Editing an antibody against a Bacteroidota nucleotidyl transferase

The target is a polymerase nucleotidyl transferase domain-containing protein from Bacteroidota, possibly a single domain of it: MIEKSIILGLILKIANSINPDKIFLIGSYASGNANNDSDIDLLVIKETKEPKYKRSIEIQRLLIGTKLPVDVVVYTNEEFEKEKNKNYSFVNVAIQDAQLMYERK

The starting binder is an antibody Fv, made of heavy and light variable domains: VH: QVQLVQSGAEVKKPGSSVKVSCKVSGGSFKILSINWVRQAPGQGLEWMGRIFSFSGITNYAQKFQGRVTITADESTSTAYMELSSLRSEDTAVYYCARLISGTRGYIWGQGTMVTVSS VL: DIQMTQSPSSLSASVGDRVTITCQASQDISKFLNWYQHKPGKAPNLLISDASKLQTGVPSRFSGSGSGTHFTFTISSLQPEDIATYYCQHSDSSDYKTFGQGTKLEIK

Computed backbone of the complex, before any changes:
């Protein structure tokens, strides 16, 4: 299990580097069901013109040295708002137990 | 099973503050997300705000912004809601509620009656 | 802010009657609507989540339907223990939560 303080530090590192609108913790860490094999799952809200499959590359590059098991998905605000209202979409399901970890002022 | 136990009833004077506690027991001590909802006599349920326990980030209904403070203490597995500058219309039953995993529904505390009178 | 409007505000019916309560959202909320039963002196009780998903232990006489902006809650055969106030609620972990104003249900 990865300690809370490590996750919080990770969030700040990402926020300071890429300047997102929001970061949500999702998945088993967010629901309180994490175990030793669990990844840290992050949903990042950031304006970008990159296609979805490329958006996490910058963040993964930032995290290489940490050796933490982090999964990151990136949505724009428009995509997030559309998807959270679609029945059974990834965002719709993920947001149910999500923990807001960072929000730009 | 997760249970939410709230502090007892309170009688307060106008202009004072009240702090209601909500202890989370059973299962993991992770509070996760705690919401606060109230019901004034003859009125419906009214959402006041929430805290995301992991980050400590709070969201408040605009009506209560500036008067409500929601906190959590992981060492005691207890969340708190403090409402300041009390008025007679703040007389209500105050509930804490925690998300039921995998749903958009909540497990609720038993409620705390707060009466504001001179 | 999303506004939730319930109809009717109060309702009187006989044991065995079919009871219908509606909830209107000011915006499209997909299926993200809950129905709660609230009895005096007790905490609100979740009956239905996601517009139609009956919660464990809730009698099958309770049902819900709808999506978008219009939602319906039904008690197929009213029982004496169903006297309560019923609330619809929009819930979204990214936004604040909105309750309808409630429907007070009484037995004739």

The site spans the target's helical residues K4, I7, L8 and S31, a stretch of helix and loop from F80 to A98, and the strand from Q99 to E103. Numbering is sequential along each chain, not by an antibody scheme. All structures and binding effects here are model predictions, and experiments might show otherwise. Each variant is compared with the baseline, the best design so far, and its edits carry forward only if it becomes the new baseline.

What happens with heavy S to T at position 33 and light K to L at position 31? The pair is expected to help and becomes the baseline. In CDR-H1, S33 only grazes target Q99, whereas T33 hydrogen bonds to it. In CDR-L1, L31 rests against target N87 as the lysine does, but without a charge. Heavy F54 replaces heavy L32 as a hydrogen-bond partner of target Q99, while bonds to the target backbone at N85 and N92 disappear. Neither edit can be credited alone.

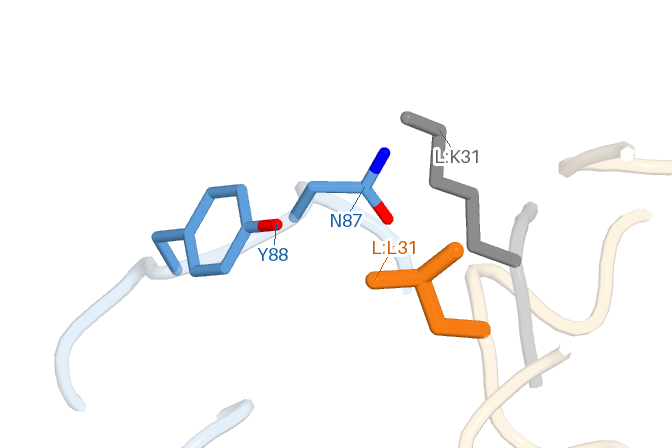
Light K to L at position 31, with the old side chain gray, the new one orange, and target N87 and Y88 blue. These views use one predicted model apiece and draw its polar contacts as dashes; some don't hold up in repeat predictions, and the text doesn't count them.

What about light L to Q at position 31? Predicted binding is essentially unchanged, so leucine stays. The glutamine hydrogen bonds to target N87 instead of packing against it, which suggests that either kind of contact serves here.

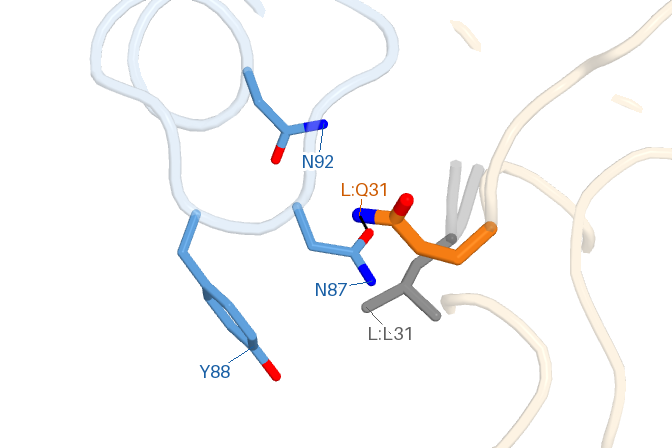
Light L to Q at position 31, beside target N87, Y88 and N92.

How do heavy S to Q at position 101 and light D to N at position 28 fare? Together they are predicted to be harmless, but bring no advantage and are not kept. In CDR-H3, Q101 turns a glancing contact into a hydrogen bond with the backbone of target S31. Light N28 brushes target N85, where the aspartate has no steady partner. Heavy L32 loses target S31 and heavy F54 loses target Q99, perhaps canceling any benefit.

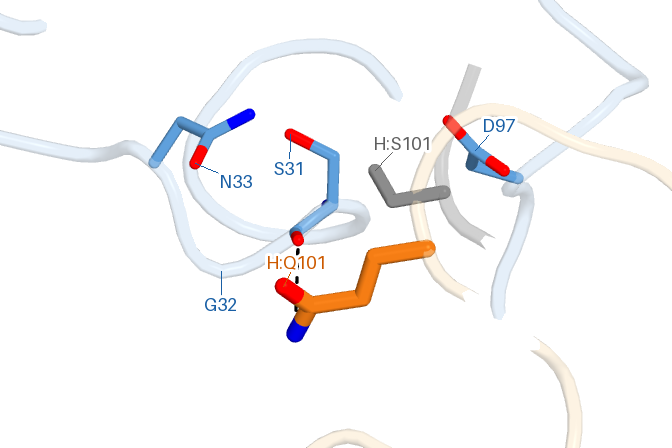
Heavy S to Q at position 101, near target S31, N33 and D97.

What follows from heavy R to S at position 104? This is a predicted gain, and the variant becomes the baseline. The CDR-H3 arginine hydrogen bonds to target N92 and lies against Q96; the serine scarcely reaches Q96. However, heavy S101 now packs against target S31 and bonds to its backbone, and light D28 meets target N85, although heavy F54 loses its bond to target Q99. Removing a long, flexible side chain may let the neighboring loops settle closer.

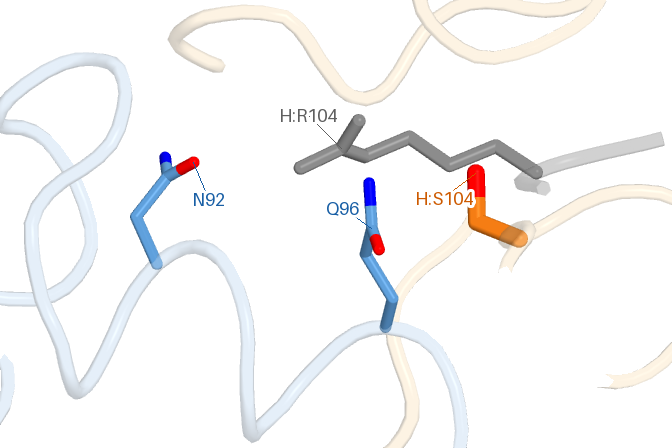
Heavy R to S at position 104, near target N92 and Q96.

What do light S to D at position 93 and light D to P at position 95 do? They bring a large predicted loss, with no reliable binding pose. In the baseline's CDR-L3, S93 hydrogen bonds to the target backbone at I95, Q96 and A98, while D95 only skims target K84. Aspartate cannot donate bonds as the serine hydroxyl does, and proline restricts the loop, so either might be responsible.

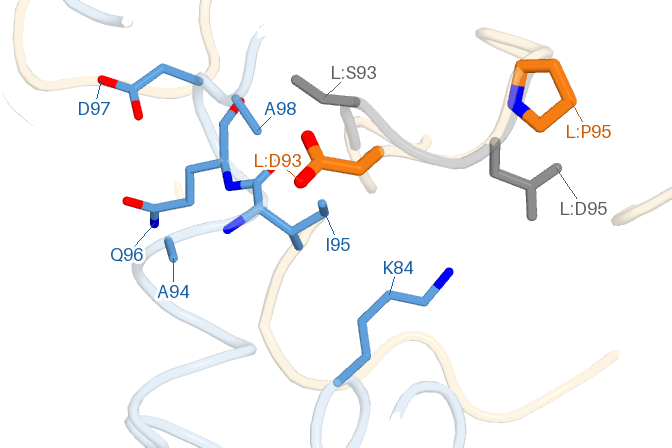
Light S to D at position 93 and D to P at position 95, overlaid on the baseline pose near target K84 and I95 to A98.

How does the binder respond to heavy S to Y at position 101 with heavy G to Y at position 102? Predicted binding is sharply reduced, and the complex has no dependable arrangement. In the baseline, S101 bonds to the backbone of target S31, and the G102 backbone bonds to target D97. Adjacent aromatic rings probably crowd this close approach.

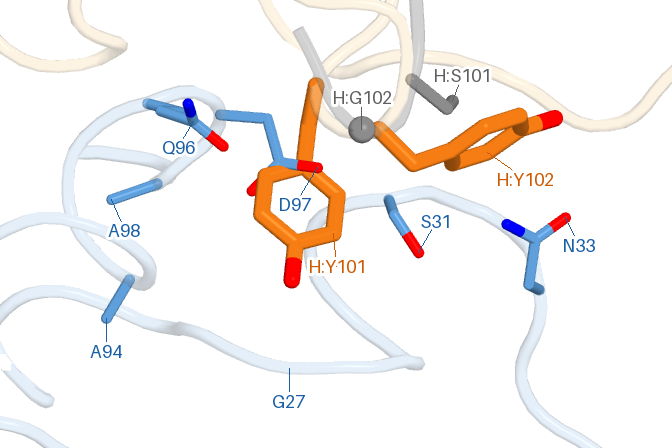
Tyrosines at heavy positions 101 and 102, overlaid on the baseline pose near target S31, N33 and D97.

And light S to D at position 93 alone? It is computed to be highly unfavorable, again without a reliable pose. This edit therefore suffices for a large loss, leaving the earlier proline's effect unknown. A negative charge likely sits badly among the target backbone carbonyls that suit serine.

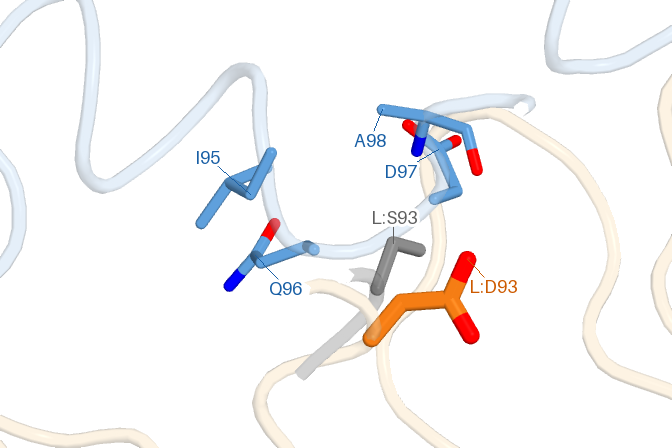
Light S to D at position 93, overlaid on the baseline pose beside target I95 to A98.

What comes of light S to E at position 30 and light S to M at position 94? The pair is expected to hurt badly, and the binder's placement becomes uncertain. In the baseline, S30 hydrogen bonds to target N87 and N92, while S94 bonds to target K84 and nestles against F80 and I95. Both replacements are longer and lack the hydroxyl, but their effects cannot be separated.

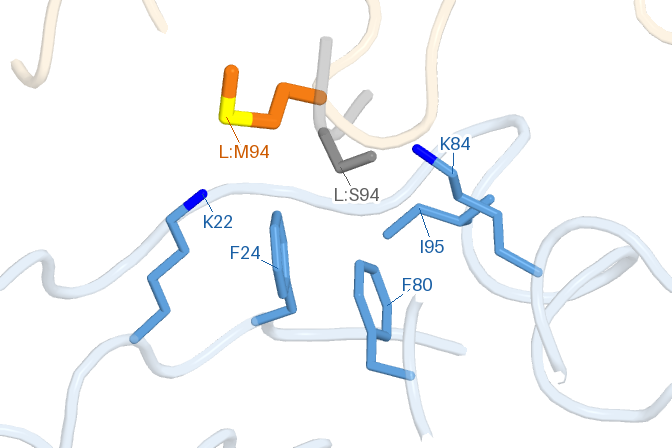
Light S to M at position 94, overlaid on the baseline pose near target F80, K84 and I95.

How does heavy G to N at position 102 turn out? It is predicted to be very harmful. The asparagine still hydrogen bonds to target D97, and the heavy S101 backbone does too. Yet heavy S101 loses target S31, and heavy L99 no longer packs against target D97. Adding a side chain seems to disturb a loop shape that glycine permits.

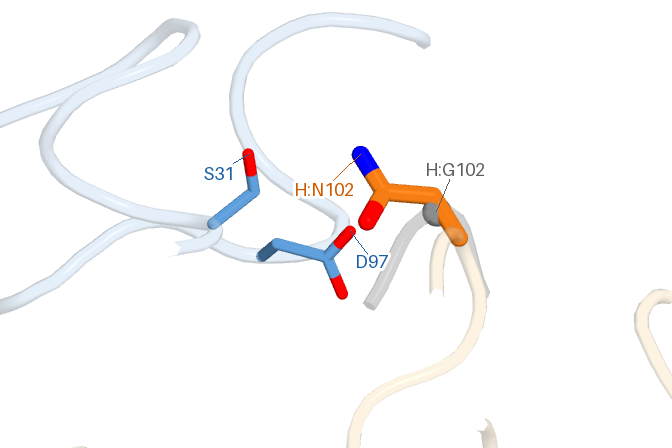
Heavy G to N at position 102, near target S31 and D97.

What is the effect of heavy N to L at position 59? Predicted binding is greatly reduced. This CDR-H2 asparagine only brushes target E103, and the leucine finds no steady partner. The pose shifts, parting heavy L99 from target D97 and heavy S101 from target S31. The faint original contact does not explain so large an effect.

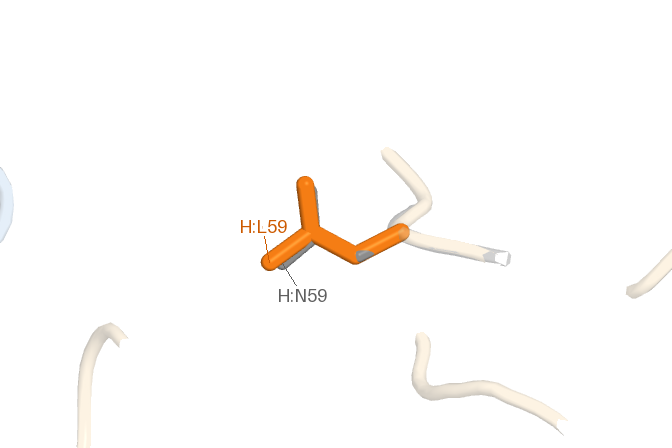
Heavy N to L at position 59, with the old binder overlaid on the new pose and no target residue close enough to draw.

What happens with heavy S to V at position 55? The result is a large predicted loss, with no trustworthy pose. In CDR-H2, S55 hydrogen bonds to the backbone of target L100 and packs against M101. Valine cannot make that bond, and its branch may crowd the strand.

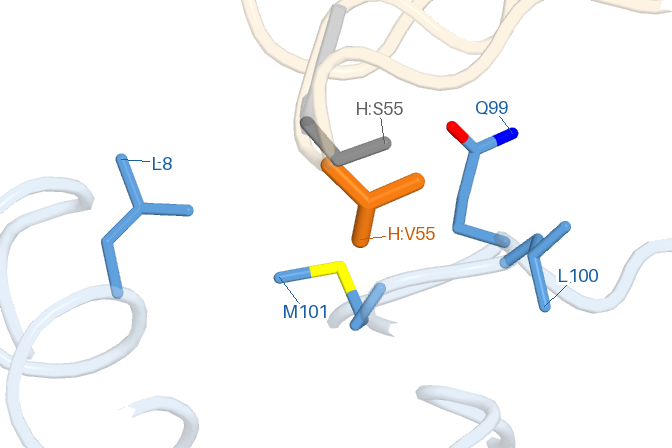
Heavy S to V at position 55, overlaid on the baseline pose near target L8, L100 and M101.

How about light S to Y at position 30? This is computed to be strongly unfavorable. The tyrosine keeps the hydrogen bond to target N87 and packs against N85, N87 and N92, but lacks serine's bond to N92. Light L31 loses target N87, and heavy S101 loses target S31. The ring may gain local contact by displacing other parts of the binder.

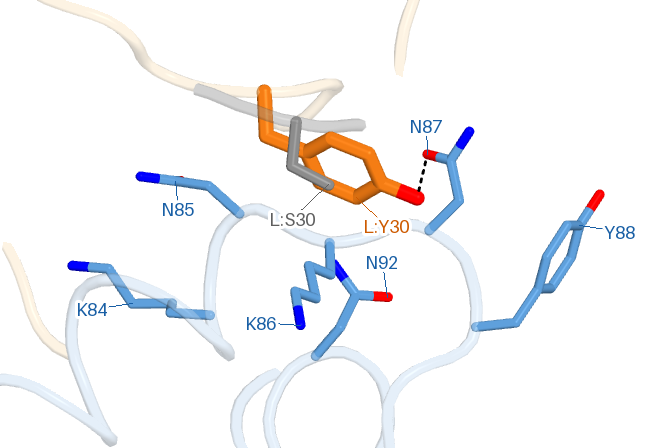
Light S to Y at position 30, among target N85, N87 and N92.

What does heavy S to I at position 55 do? It is expected to hurt severely, leaving no convincing pose. Like valine, isoleucine is branched and cannot replace serine's bond to the target L100 backbone. Hydrophobic neighbors such as target M101 apparently do not make this a place for a hydrophobic side chain.

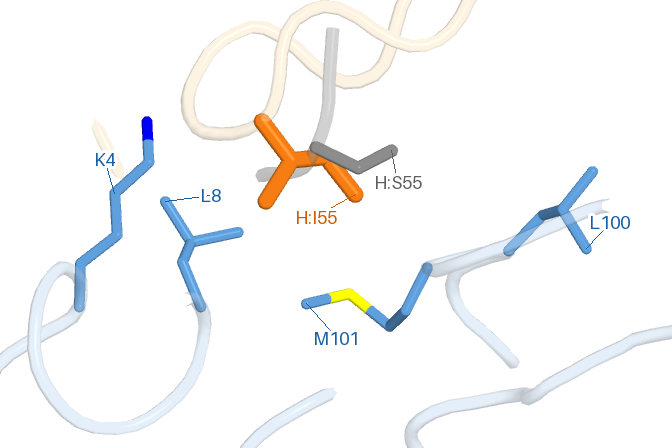
Heavy S to I at position 55, overlaid on the baseline pose near target L8, L100 and M101.

How do light L to K at position 31 and light S to I at position 93 fare? Predicted binding is much reduced. The restored lysine only skims target N87 and Y88, where leucine packs. I93 still lies against target I95 and A98 but loses all of serine's hydrogen bonds. Heavy S101 also leaves target S31, and light F32 leaves target Q96. The missing hydroxyl is a plausible cause, in line with the aspartate result, though the lysine may contribute.

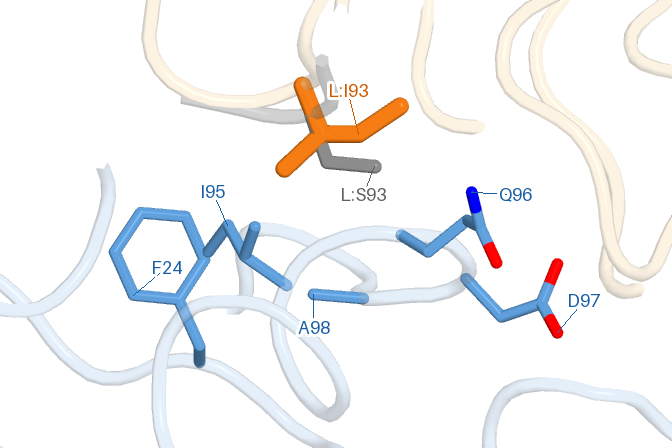
Light S to I at position 93, beside target I95 to A98.

What follows from heavy F to R at position 52 and heavy S to G at position 101? The pair is predicted to be very harmful, and no reliable pose emerges. Arginine puts a charge where the F52 ring covers target Q99 and L100, while glycine removes the side chain that meets target S31. Either could account for the loss.

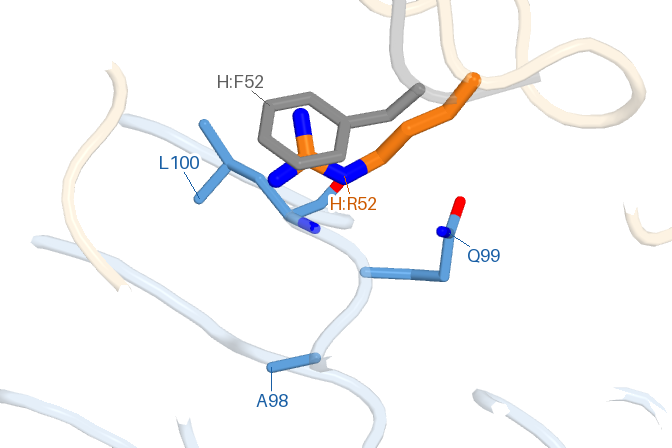
Heavy F to R at position 52, overlaid on the baseline pose near target A98, Q99 and L100.

What about heavy F to L at position 54 with light D to Y at position 92? This is a large predicted loss. Heavy F54 fills a largely hydrophobic patch formed by target K4, I7, L8, L25 and M101; leucine touches K4, Q99 and M101 but misses the rest. Light Y92 trades aspartate's salt bridge with target K84 for a hydrogen bond and packing at N85, and light S93 loses its main-chain bond to target I95. Both edits plausibly contribute.

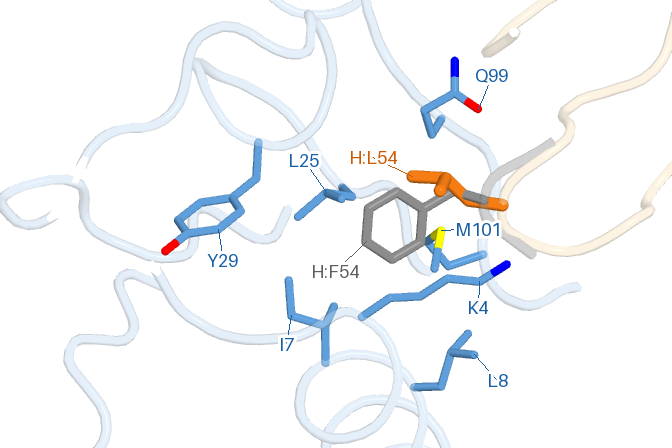
Heavy F to L at position 54, near target K4, I7, L8, L25 and M101.

The best design overall carries heavy T33, heavy S104 and light L31. Its predicted binding is greatly improved over the start, and its interface is modelled with confidence: VH: QVQLVQSGAEVKKPGSSVKVSCKVSGGSFKILTINWVRQAPGQGLEWMGRIFSFSGITNYAQKFQGRVTITADESTSTAYMELSSLRSEDTAVYYCARLISGTSGYIWGQGTMVTVSS VL: DIQMTQSPSSLSASVGDRVTITCQASQDISLFLNWYQHKPGKAPNLLISDASKLQTGVPSRFSGSGSGTHFTFTISSLQPEDIATYYCQHSDSSDYKTFGQGTKLEIK

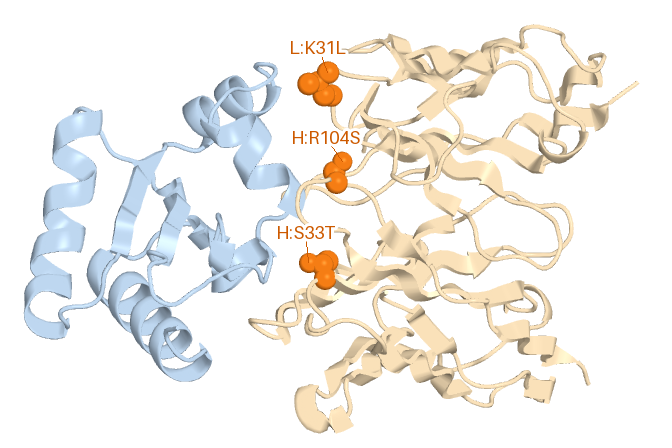
The final complex, with the target pale blue, the binder pale orange and the side chains that differ from the start as orange spheres.

For this target, the predictions favor small side chains wherever loops approach closely. The clearest cases are serines at heavy 55 and light 93 for the target backbone, serine at light 30 for target N87 and N92, and glycine at heavy 102 beside target D97. They also prefer serine to arginine at heavy 104 and asparagine to leucine at heavy 59.

With less direct evidence, they favor phenylalanines at heavy 52 and 54 on the hydrophobic surfaces, threonine at heavy 33 for target Q99, and aspartate at light 92 and serine at light 94 for target K84. Light 31 accepts leucine or glutamine. Heavy I57, heavy E74 and light F32 also contact the target but remain untested. The edits to avoid are those that put bulk, charge or hydrophobic branches in place of the small hydrogen-bonding residues, even when they add a local contact.